# Minibinder design against a bacterial DUF3052 domain-containing protein

Target sequence: MTDLIKKLNYKAQQAIGIFESPDEFAPHIRDFEKLGTVYTQINSADNFDFVLVFVKTEQAITELSLELAPKLTDDAPFWFVYPKKSSKKYKAEIHRDHGWASLGKLGFEGVRMVAVDDDWSALRFRKADKIKTLKRDPSWRLT

Starting binder sequence: MKKVRVRFNGVELEAEIDDLGESTSIIVSDDFYLEVPKDGKRYYANRLDSREVPPVEQDGKRYVFRLNGKEYTIELL

Here is the predicted structure of the unmutated complex.
């Protein structure tokens, strides 16, 4: 299991969704394929135990969160991967602190952010009721 | 991943730096990090499976904040 897969809190989930990934992510997809079944189309399975979805716009966040949320198994890792502000390859339109209201309407809070590579960062979401102690000031909560 | 020496609540240890683009994460352990914003506005702290948004006092390379009533200090050495 690679260091990246460990950073993403992978715990031997078998139904792995990896959606909208850039072509250069293909070696990482092959690493995941050694560990479980990887789906790259949302309609290829009814449920996913682990999700990595690449987004470049707030509209994509809204559309993909709405489509994916009902397909997650209980407390499945749910990662939104978006371009870093420092990326020279991709335009940075998404901000870590705002633009995530659609996830809040679906009951999610952001819980962890990690670097994927020089171009991409990942933000993990969990249902608020799965977070043991949510001490966030109400003005900073999505839910 | 870049490594850095820190003093965490008086204890020197090796931490990791993760560049997230708009912020930098100081990773003290698998279960504890401080996400330092480049614009100085919103800090995040994670202890276990929660990402909290504490007020943080920053003085140069020294960060002081509270989580659940306990004070934490991180100093980049």
């Amino acid at each position: 299991m690679t260091d990246l897969i460990k950073k993403l809190n992978y715990k031997a989930q078998q139904a792995i969704g990896i959606f909208e990934s850039p072509d250069e992510f293909a070696p990482h997809i092959r690493d995941f394929e050694k560990l479980g079944t990887v789906y790259t189309q949302i309609n290829s399975a009814d449920n996913f135990d682990f999700v990595l979805v690449f987004v470049k716009t707030e509209q994509a966040i809204t559309e993909l969160s709405l489509e994916l949320a009902p397909k997650l198994t209980d407390d499945a890792p749910f990662w939104f991967v978006y371009p870093k502000k420092s990326s020279k390859k991709y335009k940075a339109e998404i901000h870590r602190d705002h633009g995530w209201a659609s996830l809040g309407k679906l009951g999610f809070e952001g819980v962890r952010m990690v670097a994927v590579d020089d171009d991409w960062s990942a933000l993990r979401f969990r249902k608020a009721d799965k977070i043991k102690t949510l001490k966030r000031d109400p003005s900073w909560r999505l839910t | 991943m870049k490594k850095v020496r820190v003093r965490f609540n008086g204890v020197e240890l090796e931490a990791e730096i993760d560049d997230l683009g708009e912020s930098t994460s100081i990773i003290v352990s698998d279960d504890f990090y401080l996400e330092v914003p480049k614009d100085g506005k919103r800090y995040y702290a994670n202890r276990l499976d929660s990402r909290e948004v504490p007020p943080v006092e920053q003085d140069g390379k020294r960060y002081v904040f509270r989580l659940n009533g306990k004070e934490y200090t991180i100093e980049l050495l």

Every structure and binding outcome here is a prediction from a computed model of the interface, not a measurement.

## Design 1: Leu20His, Arg42Phe, Arg51Glu, Val53Met

Leu20His, Arg42Phe, Arg51Glu and Val53Met reduced predicted binding relative to the starting binder, which remained the baseline. The binder shifted on the target. Its Arg42 had formed a salt bridge with target Asp97 and touched Arg96 and Trp140, whereas Phe42 made no lasting contact. Binder Tyr44 also let go of target Arg96 and Asp97. Glu51 and Met53 found backbone hydrogen bonds with target Thr133, but these apparently did not cover the losses.

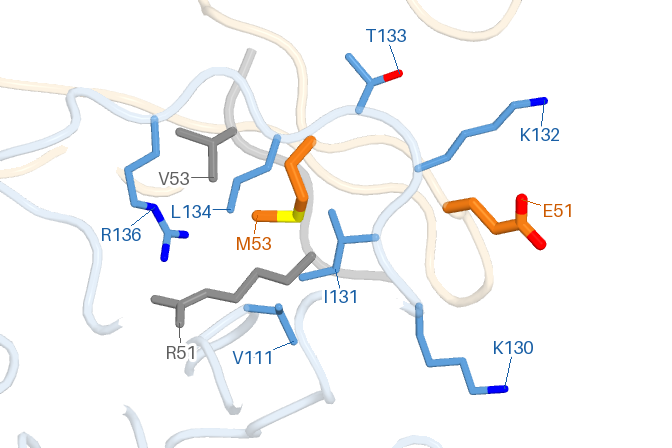
Arg51Glu and Val53Met near target Val111, Lys132 and Thr133, with the old binder laid onto the new pose (old side chains gray, new ones orange, target residues blue). These views use one predicted model apiece and draw its polar contacts as dashes; only those that persist from model to model count as bonds in the text.

## Design 2: Asp18Ser, Glu35Asp, Arg51Lys, Glu52Gln

With Asp18Ser, Glu35Asp, Arg51Lys and Glu52Gln, predicted binding was greatly reduced, and the binder could not be placed reliably. In the baseline, Asp18 and Glu35 formed salt bridges with target Lys7 and Arg96, respectively, and Glu52 lay against target Lys135. Removing or shortening acids that face basic residues was a plausible cause, though no single change was isolated.

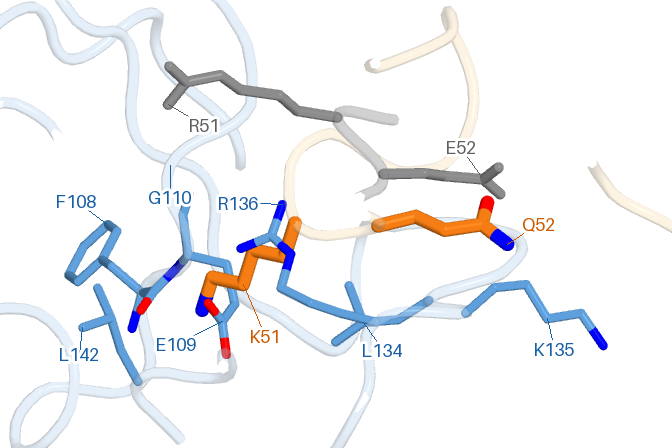
Arg51Lys and Glu52Gln laid onto the earlier pose, near target Gly110, Lys135 and Arg136.

## Design 3: Asn46Val

Asn46Val alone sharply reduced predicted binding. Asn46 had hydrogen-bonded to the backbone of target Val111, and the variant had no dependable bound arrangement. Valine's side chain cannot make that bond and branches close to the main chain, so either its chemistry or its shape may have been responsible.

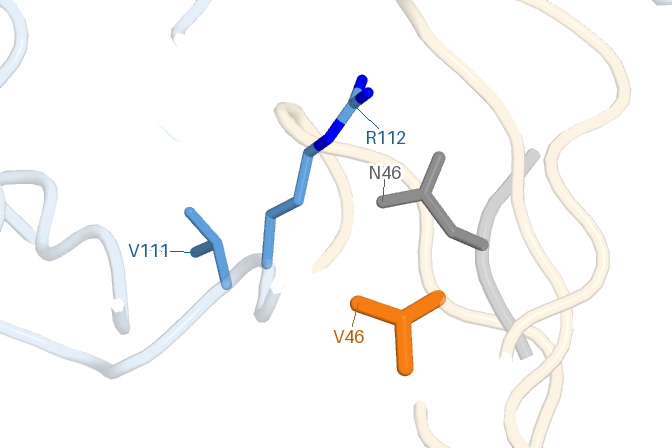
Asn46Val beside target Val111 and Arg112.

## Design 4: Leu20Asn

Predicted binding for Leu20Asn was greatly reduced. Leu20 had rested on target Met113, Val114 and Ala115 while its backbone bonded to Ser121. With asparagine, the model found no convincing placement. A polar amide probably made a poor substitute for leucine against this nonpolar stretch.

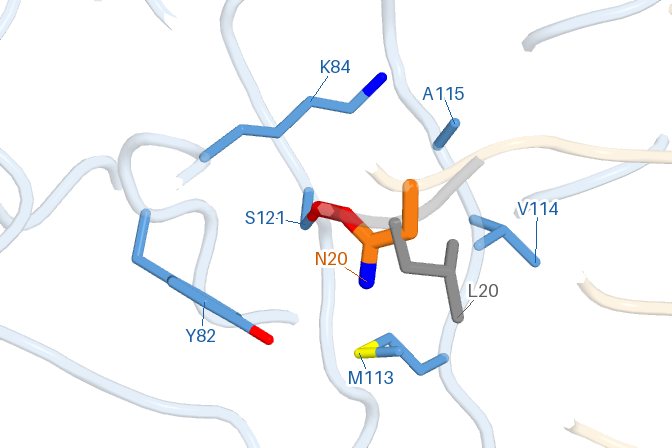
Leu20Asn with target Met113, Val114, Ala115 and Ser121.

## Design 5: Ile17Leu, Arg51Tyr

Ile17Leu and Arg51Tyr improved predicted binding, and both entered the baseline. Arg51 had sat close to target Arg96, where the positive charges likely repelled. Tyr51 lay against target Val111 and Ile131, hydrogen-bonded to Arg126, and paired its backbone with those of Thr133 and Lys135.

Binder Asp49 and Val53 also gained bonds to the target backbone, while Arg42 lost its bond to target Arg96 and Asn46 its bond to target Val111. Position 17 had no consistent contact before or after, which pointed to tyrosine as the likelier contributor.

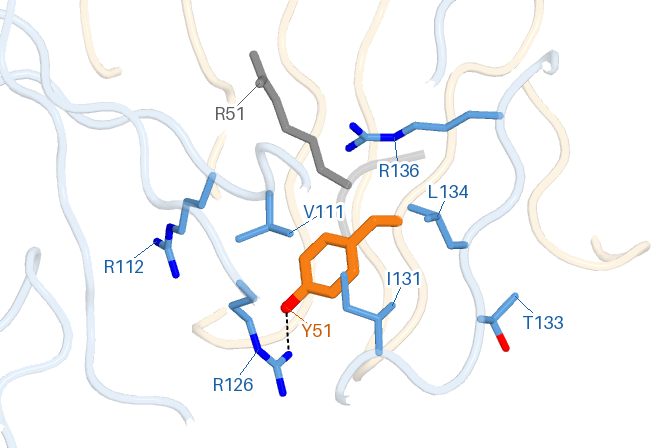
Arg51Tyr among target Val111, Arg126, Ile131 and Thr133.

## Design 6: Tyr51Arg

The reversal Tyr51Arg, with Leu17 retained, reduced predicted binding. The arginine ended up near target Arg96 and Arg136, and tyrosine's backbone pairing disappeared. Binder Asp49 also lost its salt bridge to target Arg126 and its bonds to Lys132 and Thr133. This comparison isolated position 51, so tyrosine's advantage over arginine could be credited to that position, and Tyr51 stayed.

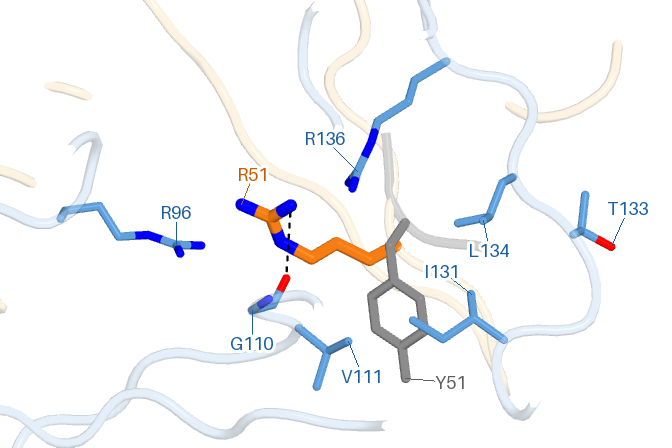
Tyr51Arg near target Arg96, Gly110, Val111 and Arg136.

## Design 7: Met1Glu, Leu20Tyr, Glu22Asn, Glu52Tyr

Combining Met1Glu, Leu20Tyr, Glu22Asn and Glu52Tyr reduced predicted binding. Met1 had touched target Lys7, whereas Glu1 sat near the similarly charged target Asp3. Asn22 lacked glutamate's salt bridge to target Lys85 and hydrogen bond to His95, and binder Asp49 lost bonds to the target backbone. The new tyrosines kept their predecessors' packing partners, so poorer charge matching may explain part of the decline.

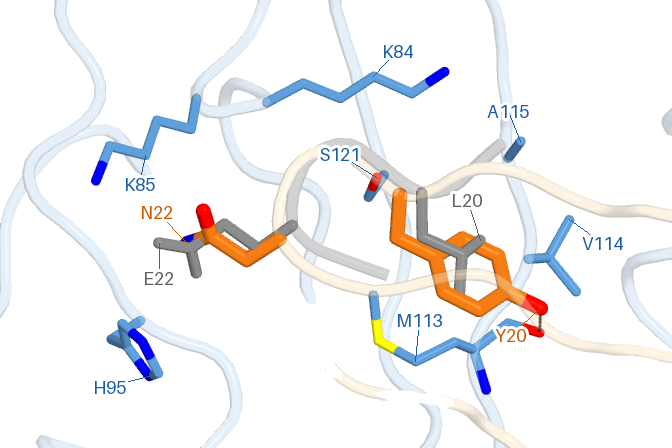
Leu20Tyr and Glu22Asn with target Lys85, His95, Met113 and Ala115.

## Design 8: Asp19Ala, Glu22Ser, Asp49Asn, Val53Ala

After Asp19Ala, Glu22Ser, Asp49Asn and Val53Ala, predicted binding was severely reduced, with no trustworthy complex to inspect. The changes removed three acids, including the salt-bridge partners of target Lys85 and Arg126. They also trimmed the valine that had lain against target Arg136 and Trp140. Lost attraction and lost packing could both have contributed.

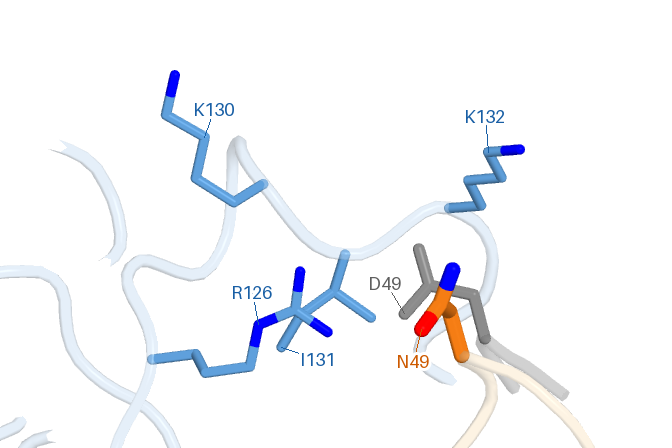
Asp49Asn laid onto the earlier pose, beside target Arg126, Lys130, Ile131 and Lys132.

## Design 9: Leu48Arg

Leu48Arg improved predicted binding and joined Leu17 and Tyr51 in the baseline. Neither leucine nor arginine made a persistent target contact from this loop, so the contacts did not explain the gain. An indirect effect on the neighboring binder residues 49 to 53 was one possibility.

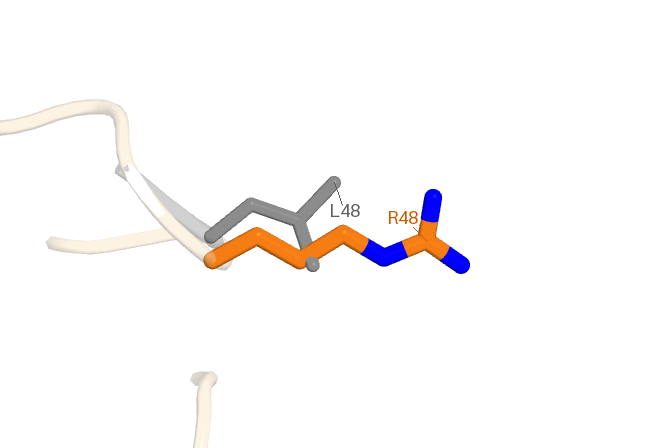
Leu48Arg, with no target residue close enough to be drawn.

## Design 10: Leu20Ile, Tyr33Arg, Arg42Gln, Tyr51Gln

Leu20Ile, Tyr33Arg, Arg42Gln and Tyr51Gln together left predicted binding greatly reduced and the binder's position uncertain. Each replaced residue had touched the target: Leu20 at Met113 through Ala115, Tyr33 at Val111 and Arg112, Arg42 at Asp97 and Trp140, and Tyr51 at Val111 and Ile131. With so much of the interface altered, the loss could not be assigned to one change.

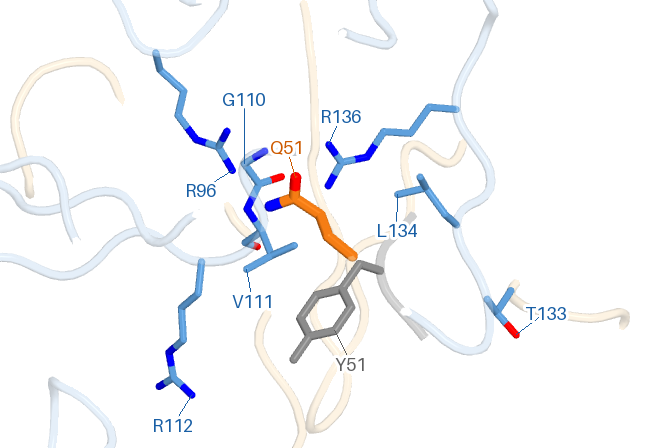
Tyr51Gln laid onto the earlier pose, near target Val111, Thr133 and Arg136.

## Design 11: Ser50Val

Predicted binding was reduced by Ser50Val. Valine touched target Thr133 just as serine had, but binder Val53 lost its backbone hydrogen bond with target Lys135. The branched side chain may have disturbed the alignment of this strand, even though its own contact survived.

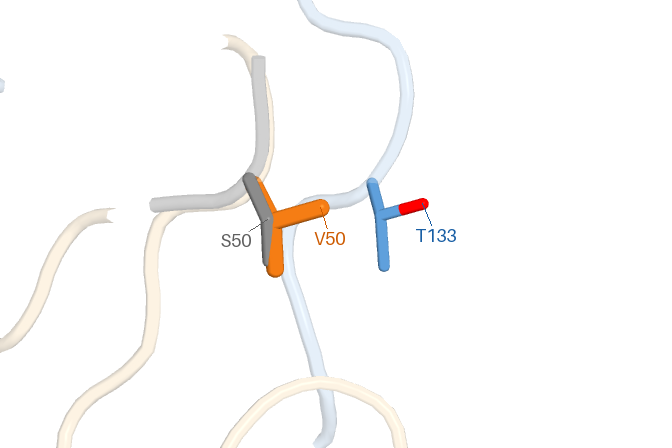
Ser50Val next to target Thr133.

## Design 12: Asp49Asn

Asp49Asn on its own left predicted binding essentially unchanged, and the baseline kept aspartate. Asn49 retained contact with target Lys132 and Thr133 and added hydrogen bonds to Arg126 and the backbones of Lys130 and Lys132. Binder Glu35 gained a bond to target Met113, while Tyr51 lost its backbone bond with target Lys135. The extra hydrogen bonds brought no clear net benefit. The result also suggested that Asp49Asn alone had not caused the drop in design 8.

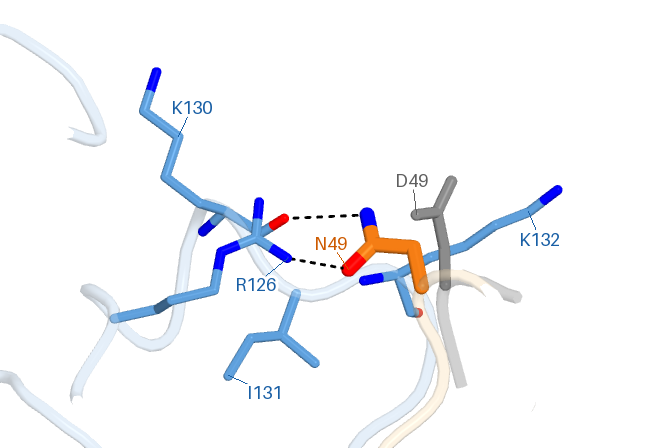
Asp49Asn with target Arg126, Lys130, Ile131 and Lys132.

## Design 13: Leu13Val, Tyr33Arg, Asn46Met, Arg66Glu

With Leu13Val, Tyr33Arg, Asn46Met and Arg66Glu, predicted binding improved, and all four were carried forward. The direct contacts offered little explanation. Arg33 gave up tyrosine's hydrogen bond to target Val111 and lay against Arg112 despite their shared charge. Met46 only grazed target Arg112, and positions 13 and 66 made no regular contact.

Elsewhere, binder Glu35 gained packing against target Met113 and a hydrogen bond to its backbone, while Asp49 lost its backbone bond with target Thr133. Better seating of Glu35 may have helped, but no individual change could be credited.

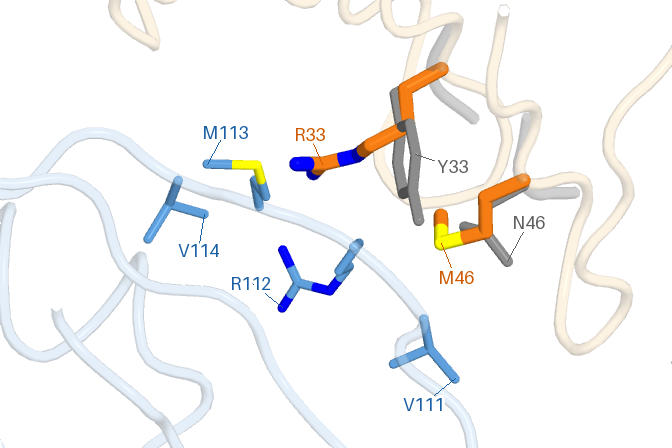
Tyr33Arg and Asn46Met along target Val111, Arg112, Met113 and Val114.

## Design 14: Asp18Glu, Tyr44Arg

The pair Asp18Glu and Tyr44Arg greatly reduced predicted binding. Glu18 kept the salt bridge to target Lys7 but lost aspartate's hydrogen bond to the Ala115 backbone, perhaps because of its extra length. Arg44 formed a salt bridge with target Asp97, yet brought positive charge close to Arg96 and Arg136, the target residues tyrosine had rested against. Binder Glu35 also lost its bond to target Met113, and Val53 left target Trp140. Repulsion and poorer fit plausibly outweighed the new salt bridge.

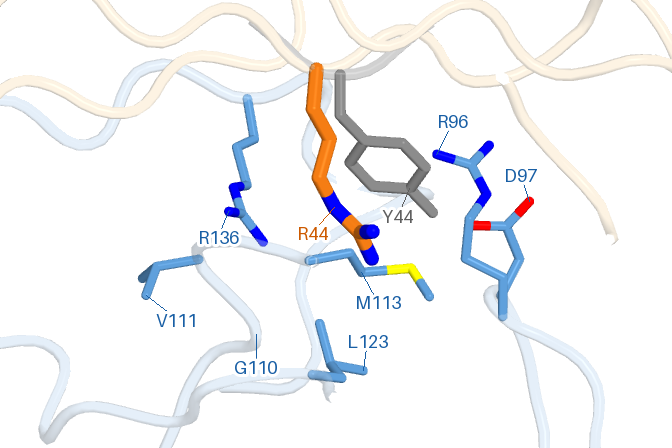
Tyr44Arg among target Arg96, Asp97 and Arg136.

## Design 15: Asp18Phe, Glu22Tyr, Tyr51Trp, Glu52Tyr

For Asp18Phe, Glu22Tyr, Tyr51Trp and Glu52Tyr, predicted binding was sharply reduced, and no credible binding mode emerged. Aromatic rings replaced the acids facing target Lys7, Lys85 and Lys135. Tryptophan also added bulk at position 51 and lacked the hydroxyl available to bond with target Arg126. Weaker charge complementarity, crowding or both could account for the result.

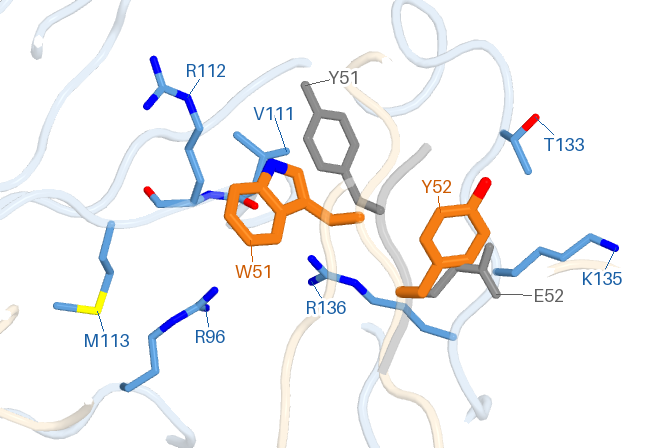
Tyr51Trp and Glu52Tyr laid onto the earlier pose, near target Val111, Thr133 and Lys135.

## Design 16: Arg33Tyr, Glu35Trp, Arg42Leu, Ser50Glu

Arg33Tyr, Glu35Trp, Arg42Leu and Ser50Glu reduced predicted binding by a wide margin and left the complex poorly defined. Tryptophan could not reproduce Glu35's salt bridge to target Arg96, nor could leucine's side chain replace Arg42's hydrogen bond to the backbone of target Asp97. Glu50 placed a larger, charged group where serine had met target Thr133. Since earlier baselines contained Tyr33, the other changes were likelier causes.

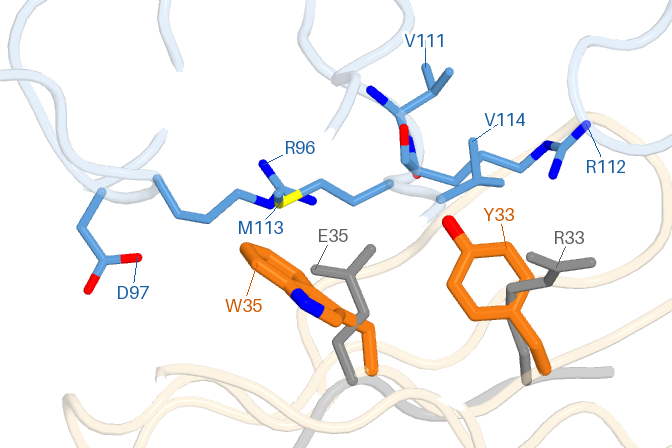
Glu35Trp and Arg33Tyr laid onto the earlier pose, beside target Arg96, Arg112 and Met113.

## Design 17: Asp19Asn, Tyr44Phe, Tyr51Phe, Asn68Ser

Predicted binding with Asp19Asn, Tyr44Phe, Tyr51Phe and Asn68Ser was greatly reduced, and the model could not settle on a placement. In the baseline, Tyr44, Tyr51 and Asn68 hydrogen-bonded to target Asp97, Arg126 and Lys135, respectively, and Asp19's backbone bonded to target Lys84. Both rings survived the changes, suggesting that aromatic packing was not enough once these polar groups were removed or altered together.

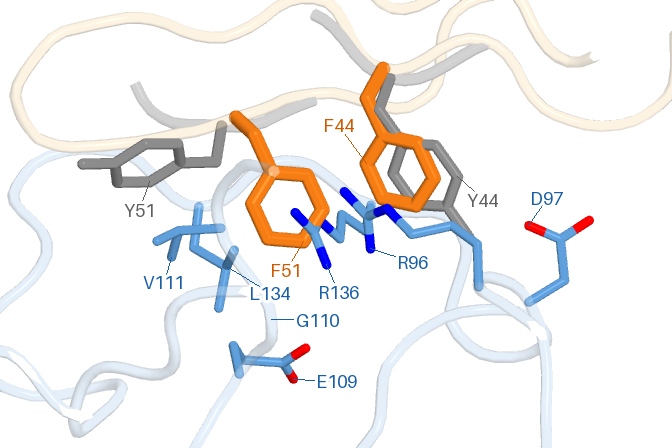
Tyr51Phe and Tyr44Phe laid onto the earlier pose, near target Arg96, Asp97, Val111 and Arg136.

## Design 18: Val4Ala, Glu57Lys

Val4Ala and Glu57Lys left predicted binding about the same and were not adopted. Neither position engaged the target consistently before or after. Binder Glu22 lost its hydrogen bond to target His95, apparently at little cost.

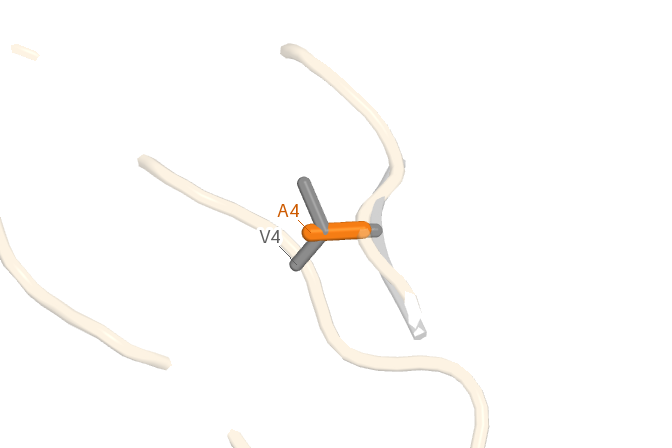
Val4Ala, with no target residue near enough to appear.

## What the predictions favor

Design 13 was the best overall, with predicted binding greatly improved over the start and a confidently modeled interface. It carried Leu13Val, Ile17Leu, Tyr33Arg, Asn46Met, Leu48Arg, Arg51Tyr and Arg66Glu.

Final binder sequence: MKKVRVRFNGVEVEAELDDLGESTSIIVSDDFRLEVPKDGKRYYAMRRDSYEVPPVEQDGKRYVFELNGKEYTIELL

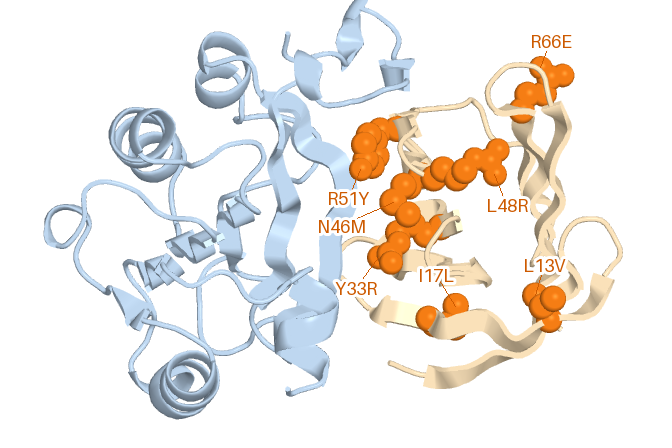
The whole final complex, with the target pale blue, the binder pale orange and side chains that differ from the start as orange spheres.

The predictions favor a binder that meets this lysine- and arginine-rich surface with well-placed acids and tyrosines while covering its nonpolar patches. Single changes support leucine at position 20, against target Met113 through Ala115, and tyrosine at 51, against target Val111, Ile131 and Arg126. They also favor serine over valine at 50, within the segment that pairs with the target backbone.

Evidence from combined changes is less direct. It favors binder Asp18 facing target Lys7, Glu22 facing Lys85, Glu35 facing Arg96, and Arg42 and Tyr44 around Asp97. Binder position 49 accepted aspartate or asparagine, and position 46 accommodated methionine in the best design, although valine fared badly there in the starting binder.

The models argue against asparagine at position 20, removing several interface acids at once, and probably stripping the tyrosine hydroxyls. Added positive charge was tolerated at binder positions 33 and 48. At 44 and 51, beside target Arg96 and Arg136, the predictions favor a neutral ring that can both pack and hydrogen-bond.